The starting design is a 90-residue helical minibinder that sets two helices, and the loop between them, against an Activator of Hsp90 ATPase homologue 1/2-like C-terminal domain-containing protein from a Chloroflexota bacterium. All structures and outcomes here are computed; none comes from a binding measurement.

Target: MSNPKLEYQAYVRTTPGKLWDAITSPEQTRQYFYGLAVTSDWKPGASIKHLFPDGKSQVEGKVLEVEPGRKIVHTFATTGSTDGASRVTWEIQPMGAVTLLTLTHDDFDGETDTYRSVARGWNPVVSGLKTLLETGKPLEIPAPETAATG

Starting design: SKLEEARDKILKLLEEYFKTGDKKVKDEIAEIARNAIIEVMKRTGNGALDYRLLKGAYRLALLLPQMKTEEDYKKAVEFVEKFFKFLEKQ

Co-folded model of the target and the binder:
Amino acid sequence: MSNPKLEYQAYVRTTPGKLWDAITSPEQTRQYFYGLAVTSDWKPGASIKHLFPDGKSQVEGKVLEVEPGRKIVHTFATTGSTDGASRVTWEIQPMGAVTLLTLTHDDFDGETDTYRSVARGWNPVVSGLKTLLETGKPLEIPAPETAATG
Amino acid sequence: SKLEEARDKILKLLEEYFKTGDKKVKDEIAEIARNAIIEVMKRTGNGALDYRLLKGAYRLALLLPQMKTEEDYKKAVEFVEKFFKFLEKQ
Repeated sequence: MSNPKLEYQAYVRTTPGKLWDAITSPEQTRQYFYGLAVTSDWKPGASIKHLFPDGKSQVEGKVLEVEPGRKIVHTFATTGSTDGASRVTWEIQPMGAVTLLTLTHDDFDGETDTYRSVARGWNPVVSGLKTLLETGKPLEIPAPETAATG
Repeated sequence: SKLEEARDKILKLLEEYFKTGDKKVKDEIAEIARNAIIEVMKRTGNGALDYRLLKGAYRLALLLPQMKTEEDYKKAVEFVEKFFKFLEKQ
């Protein structure tokens, strides 16, 4: 086993369409994805960018697969990193009153700096996405340093 | 240090933005903050999704358009000073 894989799941009280919109709307991603606006034309071959508030990119990639309302596969490469691109898969499964989100991140070239960062970084993203969809409000997670002084 | 220079530059630009509301000043603050967190991420080997750094830059970006009163300005100054102390510790 030389290539790690990450998987996160959340059952969300939402519709598949609303979950899809939250994943693909830059204005919504800012609210749960650390202020990053995720933007793309959302079709195979299109670029995908994760933008700072000033419009510069933190993470880029290419869209590999799109099944509207169901699945997105894209690559993930940190700007300025020497790590190779990795792969992110968002899957949406309707389950009546709830919708299941499965987020998979794989195709790392070993335990890279990118892998270590996203292994801890995805969980607050998924939690924030769930909170936003269920309450209409962003999840506030205190930073460890500022929470200690609070 | 380069982080102290960035902090001092942002503090000066905060005063200018408070007085003028100039969008270009706001954008310059955001650029300096982004460059500072990128430098910290390179130094520490943390690459993509450092929650603590990214949220700090985002909170600063949210504070700026809401900075209307002298109390808002003082809170923004305090935030910048705390954020850069945090960056220096990394």

The binder's loop places Leu49 in a hydrophobic pocket that includes the target's Phe33, Phe76 and Trp122. Helix 2 rests on the target's Phe52, helix 3 crosses its Tyr34, and helix 4 reaches its C-terminal tail.

## Variant 1: A48P

The binder's Ala48 sits in the loop, against the target's Phe76 and Thr78, with backbone hydrogen bonds to Gln58 and Ser117. With proline, predicted affinity rises, and this becomes the current lead. Pro48 lacks those bonds but adds packing against the target's Gln58 and Val59. Its ring probably fills the site better and stiffens the loop.

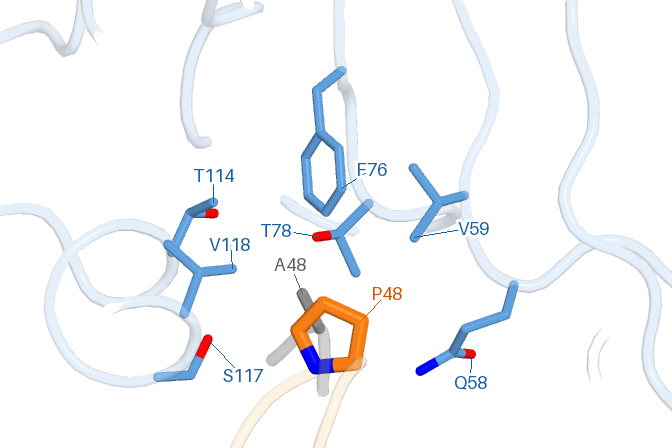
A48P near the target's Gln58, Val59, Phe76 and Thr78, with the old side chain gray, the new one orange and target residues blue. Throughout, dashed lines are the polar contacts of just the one model drawn; the discussion ignores those that don't recur across predictions.

## Variant 2: M41T + P48Y

Met41 in helix 2 grazes the target's Gln58, while Pro48 nestles beside Phe76. The pair ranks far lower, with no reliable placement on the target. Tyrosine may be too bulky here, but either replacement could be responsible.

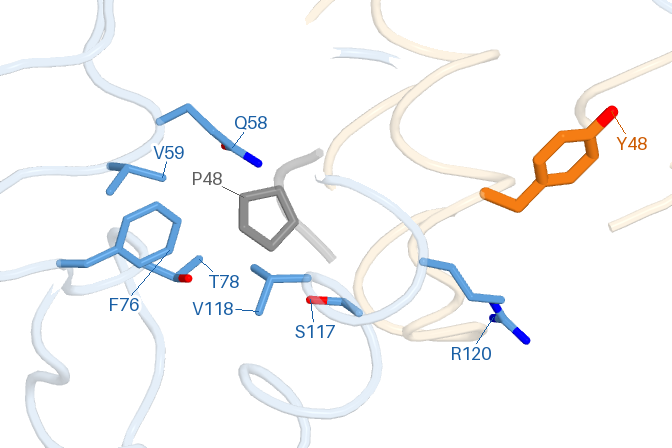
P48Y overlaid on the earlier pose, near the target's Gln58, Phe76 and Thr78.

## Variant 3: K55T

Lys55 in helix 3 forms a salt bridge with the target's Glu140 and hydrogen-bonds to the Ile141 backbone. Threonine is predicted to diminish binding sharply, leaving the pose uncertain. A short, neutral side chain presumably cannot replace either interaction.

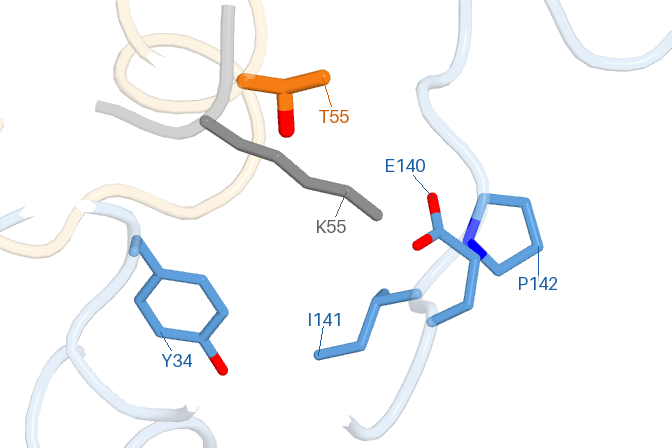
K55T overlaid on the earlier pose, near the target's Glu140 and Ile141.

## Variant 4: P48A + Y51M

Pro48, next to the target's Val59 and Phe76, reverts to alanine, and methionine replaces Tyr51, which lies against the target's Tyr34, Pro124 and Ile141. The result is a poorer predicted binder with no dependable pose. Undoing the proline probably contributes; methionine's share is unknown.

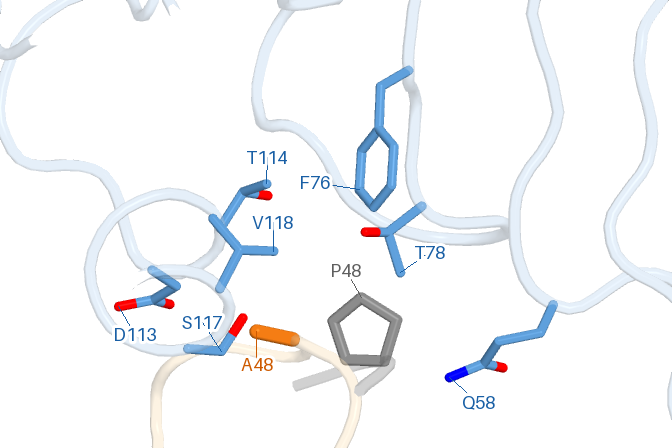
P48A overlaid on the earlier pose, near the target's Gln58, Phe76 and Thr78.

## Variant 5: M41S

Met41, which only brushes the target's Gln58, now changes alone. Predicted affinity falls steeply, and no clear binding mode emerges. So faint a contact does not explain this; methionine may instead support the binder's own fold.

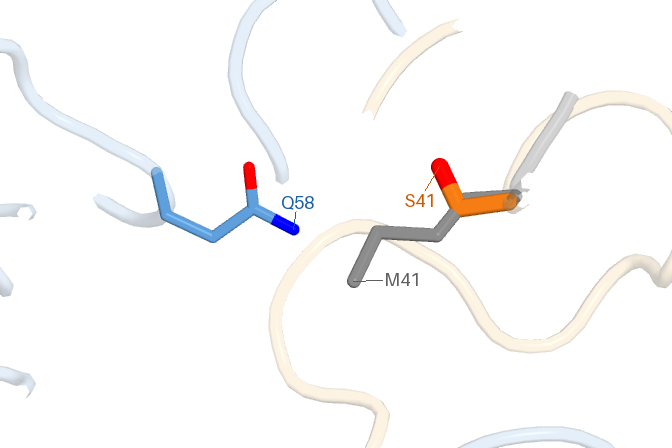
M41S overlaid on the earlier pose, beside the target's Gln58.

## Variant 6: I37L + F86L

Ile37 in helix 2 leans on the target's Phe52, and Phe86 in helix 4 on its Pro144 and Glu145. This variant ranks much lower and cannot be placed with confidence. Both sites stay hydrophobic, which suggests that shape matters at one or both.

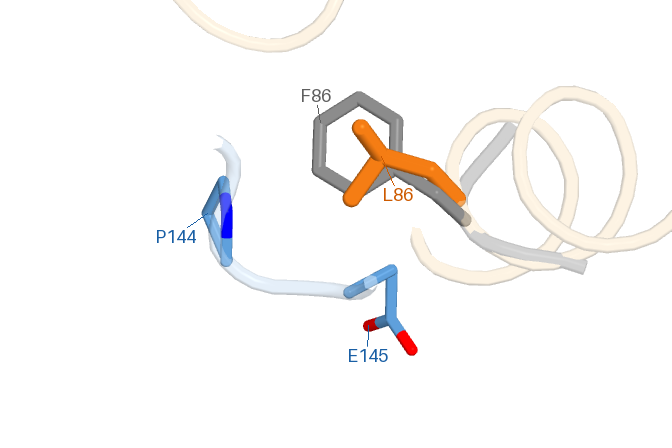
F86L overlaid on the earlier pose, beside the target's Pro144 and Glu145.

## Variant 7: K82Y

Lys82 in helix 4 hydrogen-bonds to Thr149 in the target's tail. Tyrosine makes a far poorer predicted binder, without a trustworthy pose. A rigid ring may be unable to follow the tail as flexible lysine can.

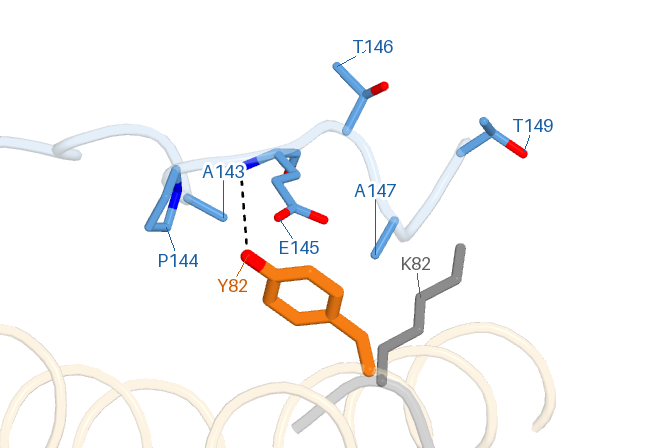
K82Y beside the target's tail, including Pro144, Glu145 and Thr149.

## Variant 8: L49N + K82T

Leu49 packs among the target's Phe33, Val118, Gly121 and Trp122, while Lys82 reaches its Thr149. Together the replacements are predicted to diminish binding greatly, and the pose becomes doubtful. Burying a polar amide in that oily pocket is probably costly, though losing the lysine may also hurt.

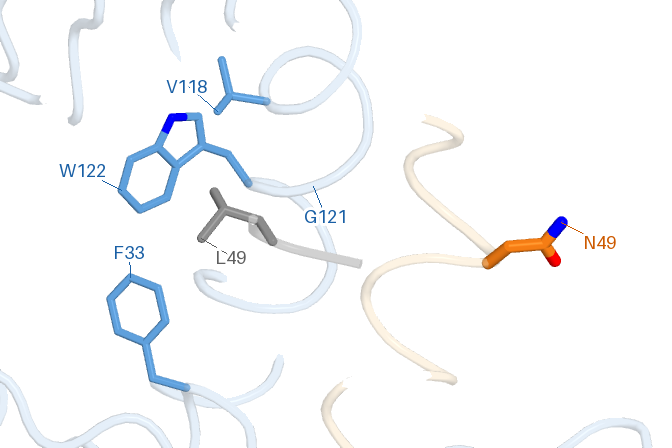
L49N overlaid on the earlier pose, among the target's Phe33, Val118, Gly121 and Trp122.

## Variant 9: A30L + Y51R

Ala30 in helix 2 hardly reaches the target's Asp54; Tyr51 meets its Tyr34, Pro124 and Ile141. The pair ranks higher and becomes the current lead. Leu30 remains peripheral, Arg51 lies along the target's Tyr34 and Ile141, and the binder's Leu49 regains a backbone hydrogen bond to the target's Ser117. Arginine's long stem may stand in for the ring, but neither replacement can be credited alone.

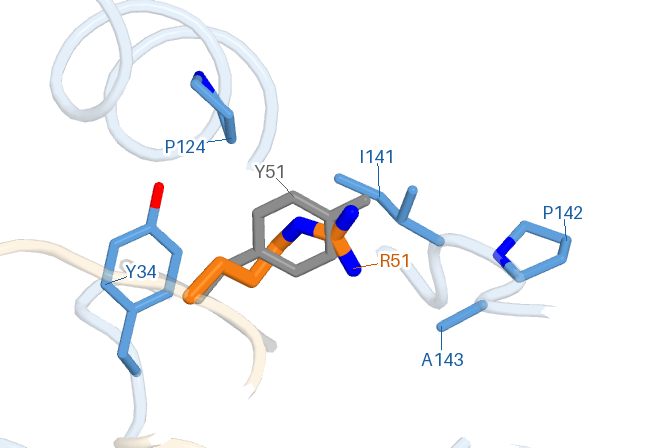
Y51R beside the target's Tyr34, Pro124 and Ile141.

## Variant 10: E31K

Glu31 in helix 2 is at the fringe of the interface, near the target's Asp54. Lysine is predicted to boost binding and is carried forward. It too scarcely touches Asp54, but swapping a negative charge for a positive one plausibly eases repulsion. Elsewhere, the binder's Asn46 gains a hydrogen bond to the target's Arg120, and Pro48 gains packing against its Val118.

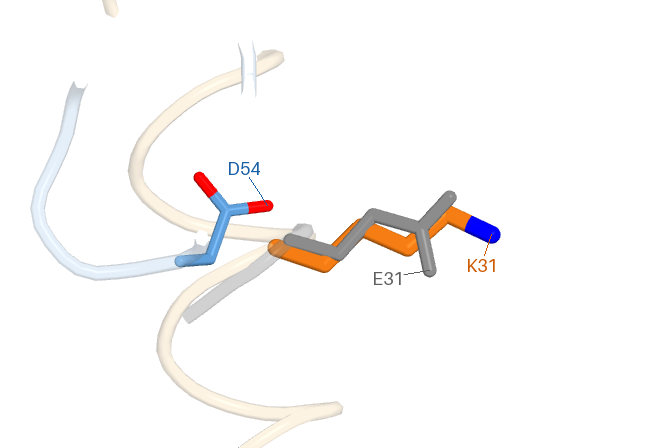
E31K near the target's Asp54.

## Variant 11: R34Q + L54F

The binder's Arg34 forms a salt bridge with the target's Asp54 and lies against Phe52 and the like-charged Lys56. The binder's Leu54 touches the target's Tyr34, Leu36 and Phe52. Predicted affinity falls a long way, with no convincing pose. Glutamine forfeits the salt bridge and phenylalanine may crowd its neighbours; either could account for the drop.

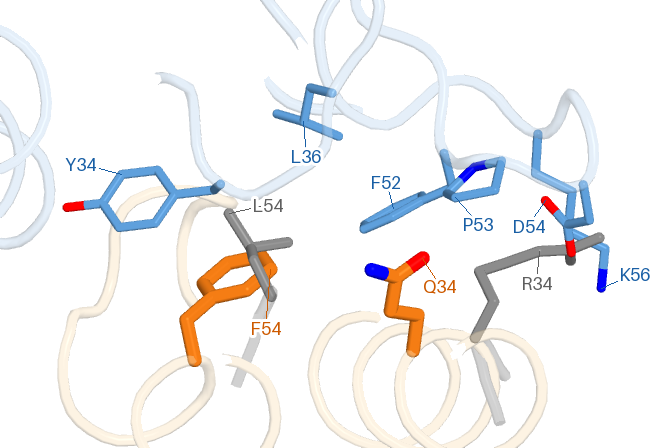
L54F and R34Q near the target's Tyr34, Leu36, Phe52, Asp54 and Lys56.

## Variant 12: R51A + A61F

In the current lead, Arg51 contacts the target's Tyr34, Pro124 and Ile141 and hydrogen-bonds to the Ile141 backbone. Ala61, further along helix 3, touches the target's Pro53. This combination ranks far lower. Phe61 still meets Pro53, but Ala51 reaches only Tyr34, and the binder's loop loses hydrogen bonds to the target's Ser117 and Arg120. Shortening the arginine is a likely contributor.

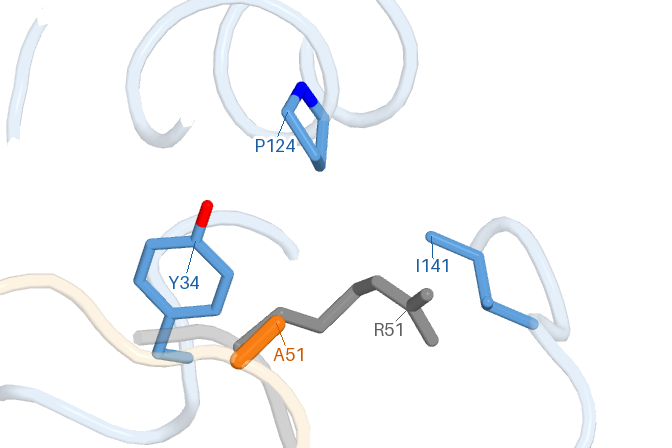
R51A beside the target's Tyr34, Pro124 and Ile141.

## Variant 13: R51K

Lysine keeps the charge of Arg51, the binder residue bonded to the target's Ile141 backbone. It is a much poorer predicted binder. Lys51 still packs against the target's Tyr34 and Ile141 but loses Pro124 and the hydrogen bond, while the binder's Pro48 also sheds contacts. Charge alone seems insufficient: a broad, flat end group, which tyrosine also offers, may be what suits this site.

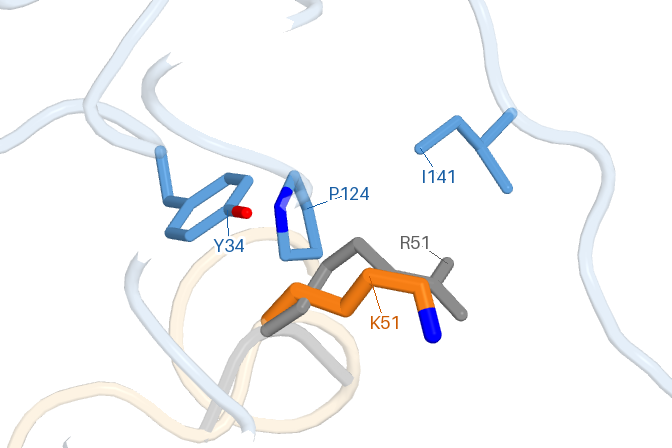
R51K beside the target's Tyr34, Pro124 and Ile141.

## Variant 14: L49F + A57N

Leu49 occupies the pocket lined by the target's Phe33, Phe76 and Trp122, while Ala57 in helix 3 skims its Phe52 and Pro53. Predicted affinity rises, making this the current lead. Phe49 retains leucine's contacts and adds the target's Tyr34, whereas Asn57 stays marginal. Fuller aromatic packing is the likelier explanation, although the replacements are not tested separately.

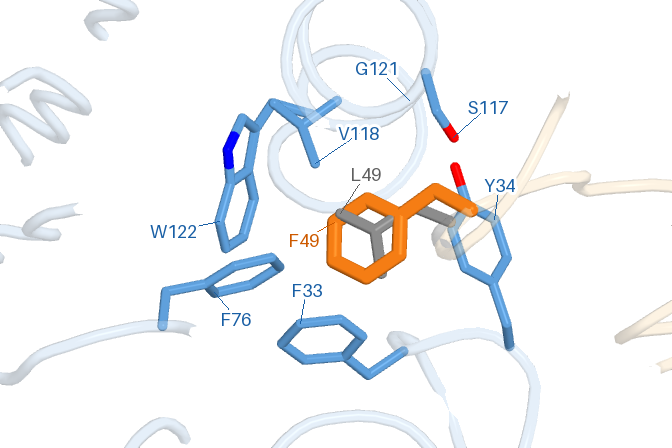
L49F among the target's Phe33, Tyr34, Phe76, Val118 and Trp122.

## Variant 15: A61M + F79W

Ala61 rests on the target's Pro53, and Phe79 in helix 4 lightly touches its Thr146. The variant ranks much lower, and the binder shifts. Met61 now meets the target's Gly35, and Trp79 makes no consistent contact. The binder's Arg51 leaves the target's Tyr34 and approaches the like-charged Arg120. Extra bulk at either site may displace the binder.

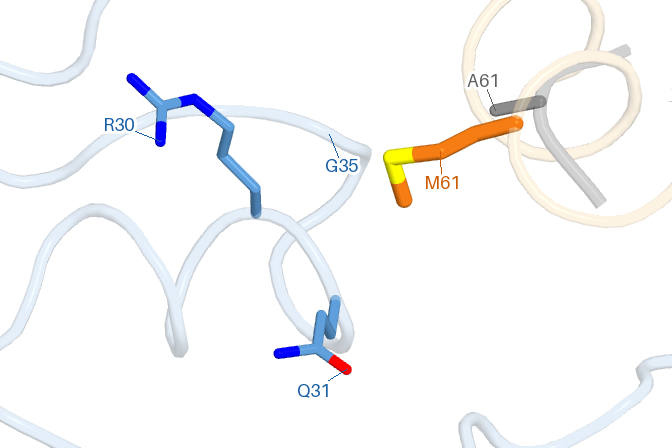
A61M with the old binder overlaid on the new pose, near the target's Arg30, Gln31 and Gly35.

## Variant 16: L30E + I38L

In helix 2, Leu30 sits just within reach of the target's Asp54, and Ile38 presses against its Phe52 and Lys56. The pair is predicted to diminish binding severely, with no settled pose. Glutamate may repel Asp54, consistent with the E31K result, though leucine could also fit poorly.

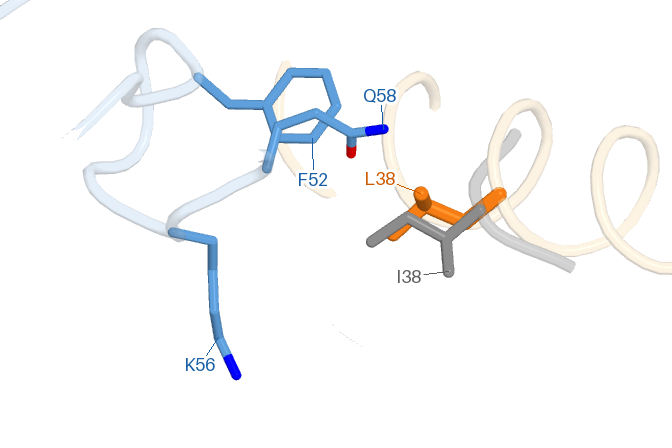
I38L overlaid on the earlier pose, near the target's Phe52, Lys56 and Gln58.

## Variant 17: P48T + A61M

Pro48 is now surrounded by the target's Gln58, Val59, Phe76, Thr78, Thr114 and Val118, while Ala61 abuts its Pro53. Predicted affinity falls heavily, and the placement is unreliable. Threonine may loosen the loop, or methionine may crowd Pro53.

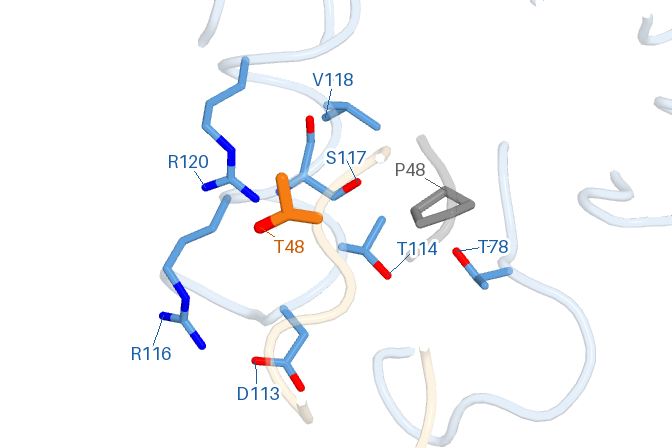
P48T overlaid on the earlier pose, near the target's Thr78, Thr114 and Val118.

## What this target wants

The best design is variant 14, carrying A30L + E31K + A48P + L49F + Y51R + A57N. It is a far better predicted binder than the start, with a confidently modelled interface.

Final design: SKLEEARDKILKLLEEYFKTGDKKVKDEILKIARNAIIEVMKRTGNGPFDRRLLKGNYRLALLLPQMKTEEDYKKAVEFVEKFFKFLEKQ

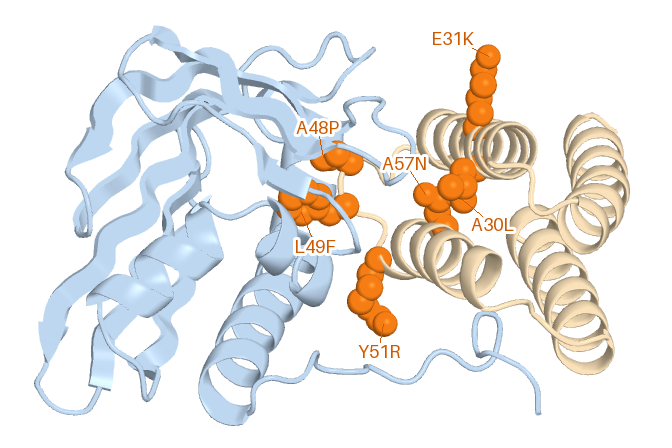
The final complex, with the target pale blue, the binder pale orange and side chains that differ from the start as orange spheres.

The predictions favor a loop anchored by proline at binder position 48 and a large hydrophobe, here phenylalanine, at 49, with backbone hydrogen bonds to the target's Gln58 and Ser117. At 51 they favor arginine lying across the target's Tyr34, Pro124 and Ile141. Positive side chains appear to suit the acidic rim: binder Lys31 and Arg34 near the target's Asp54, and Lys55 at its Glu140.

They also favor keeping the binder's Met41 and Lys82, as single replacements of each rank far lower. Combined replacements suggest, less firmly, retaining Ile37, Ile38 and Leu54 around the target's Phe52, Phe86 against its tail, and a small residue at 61. On the same tentative evidence, avoid a polar side chain at 49, bulk at 48 and negative charge at 30. Even swaps that look conservative, such as lysine for Arg51, can carry a large predicted cost.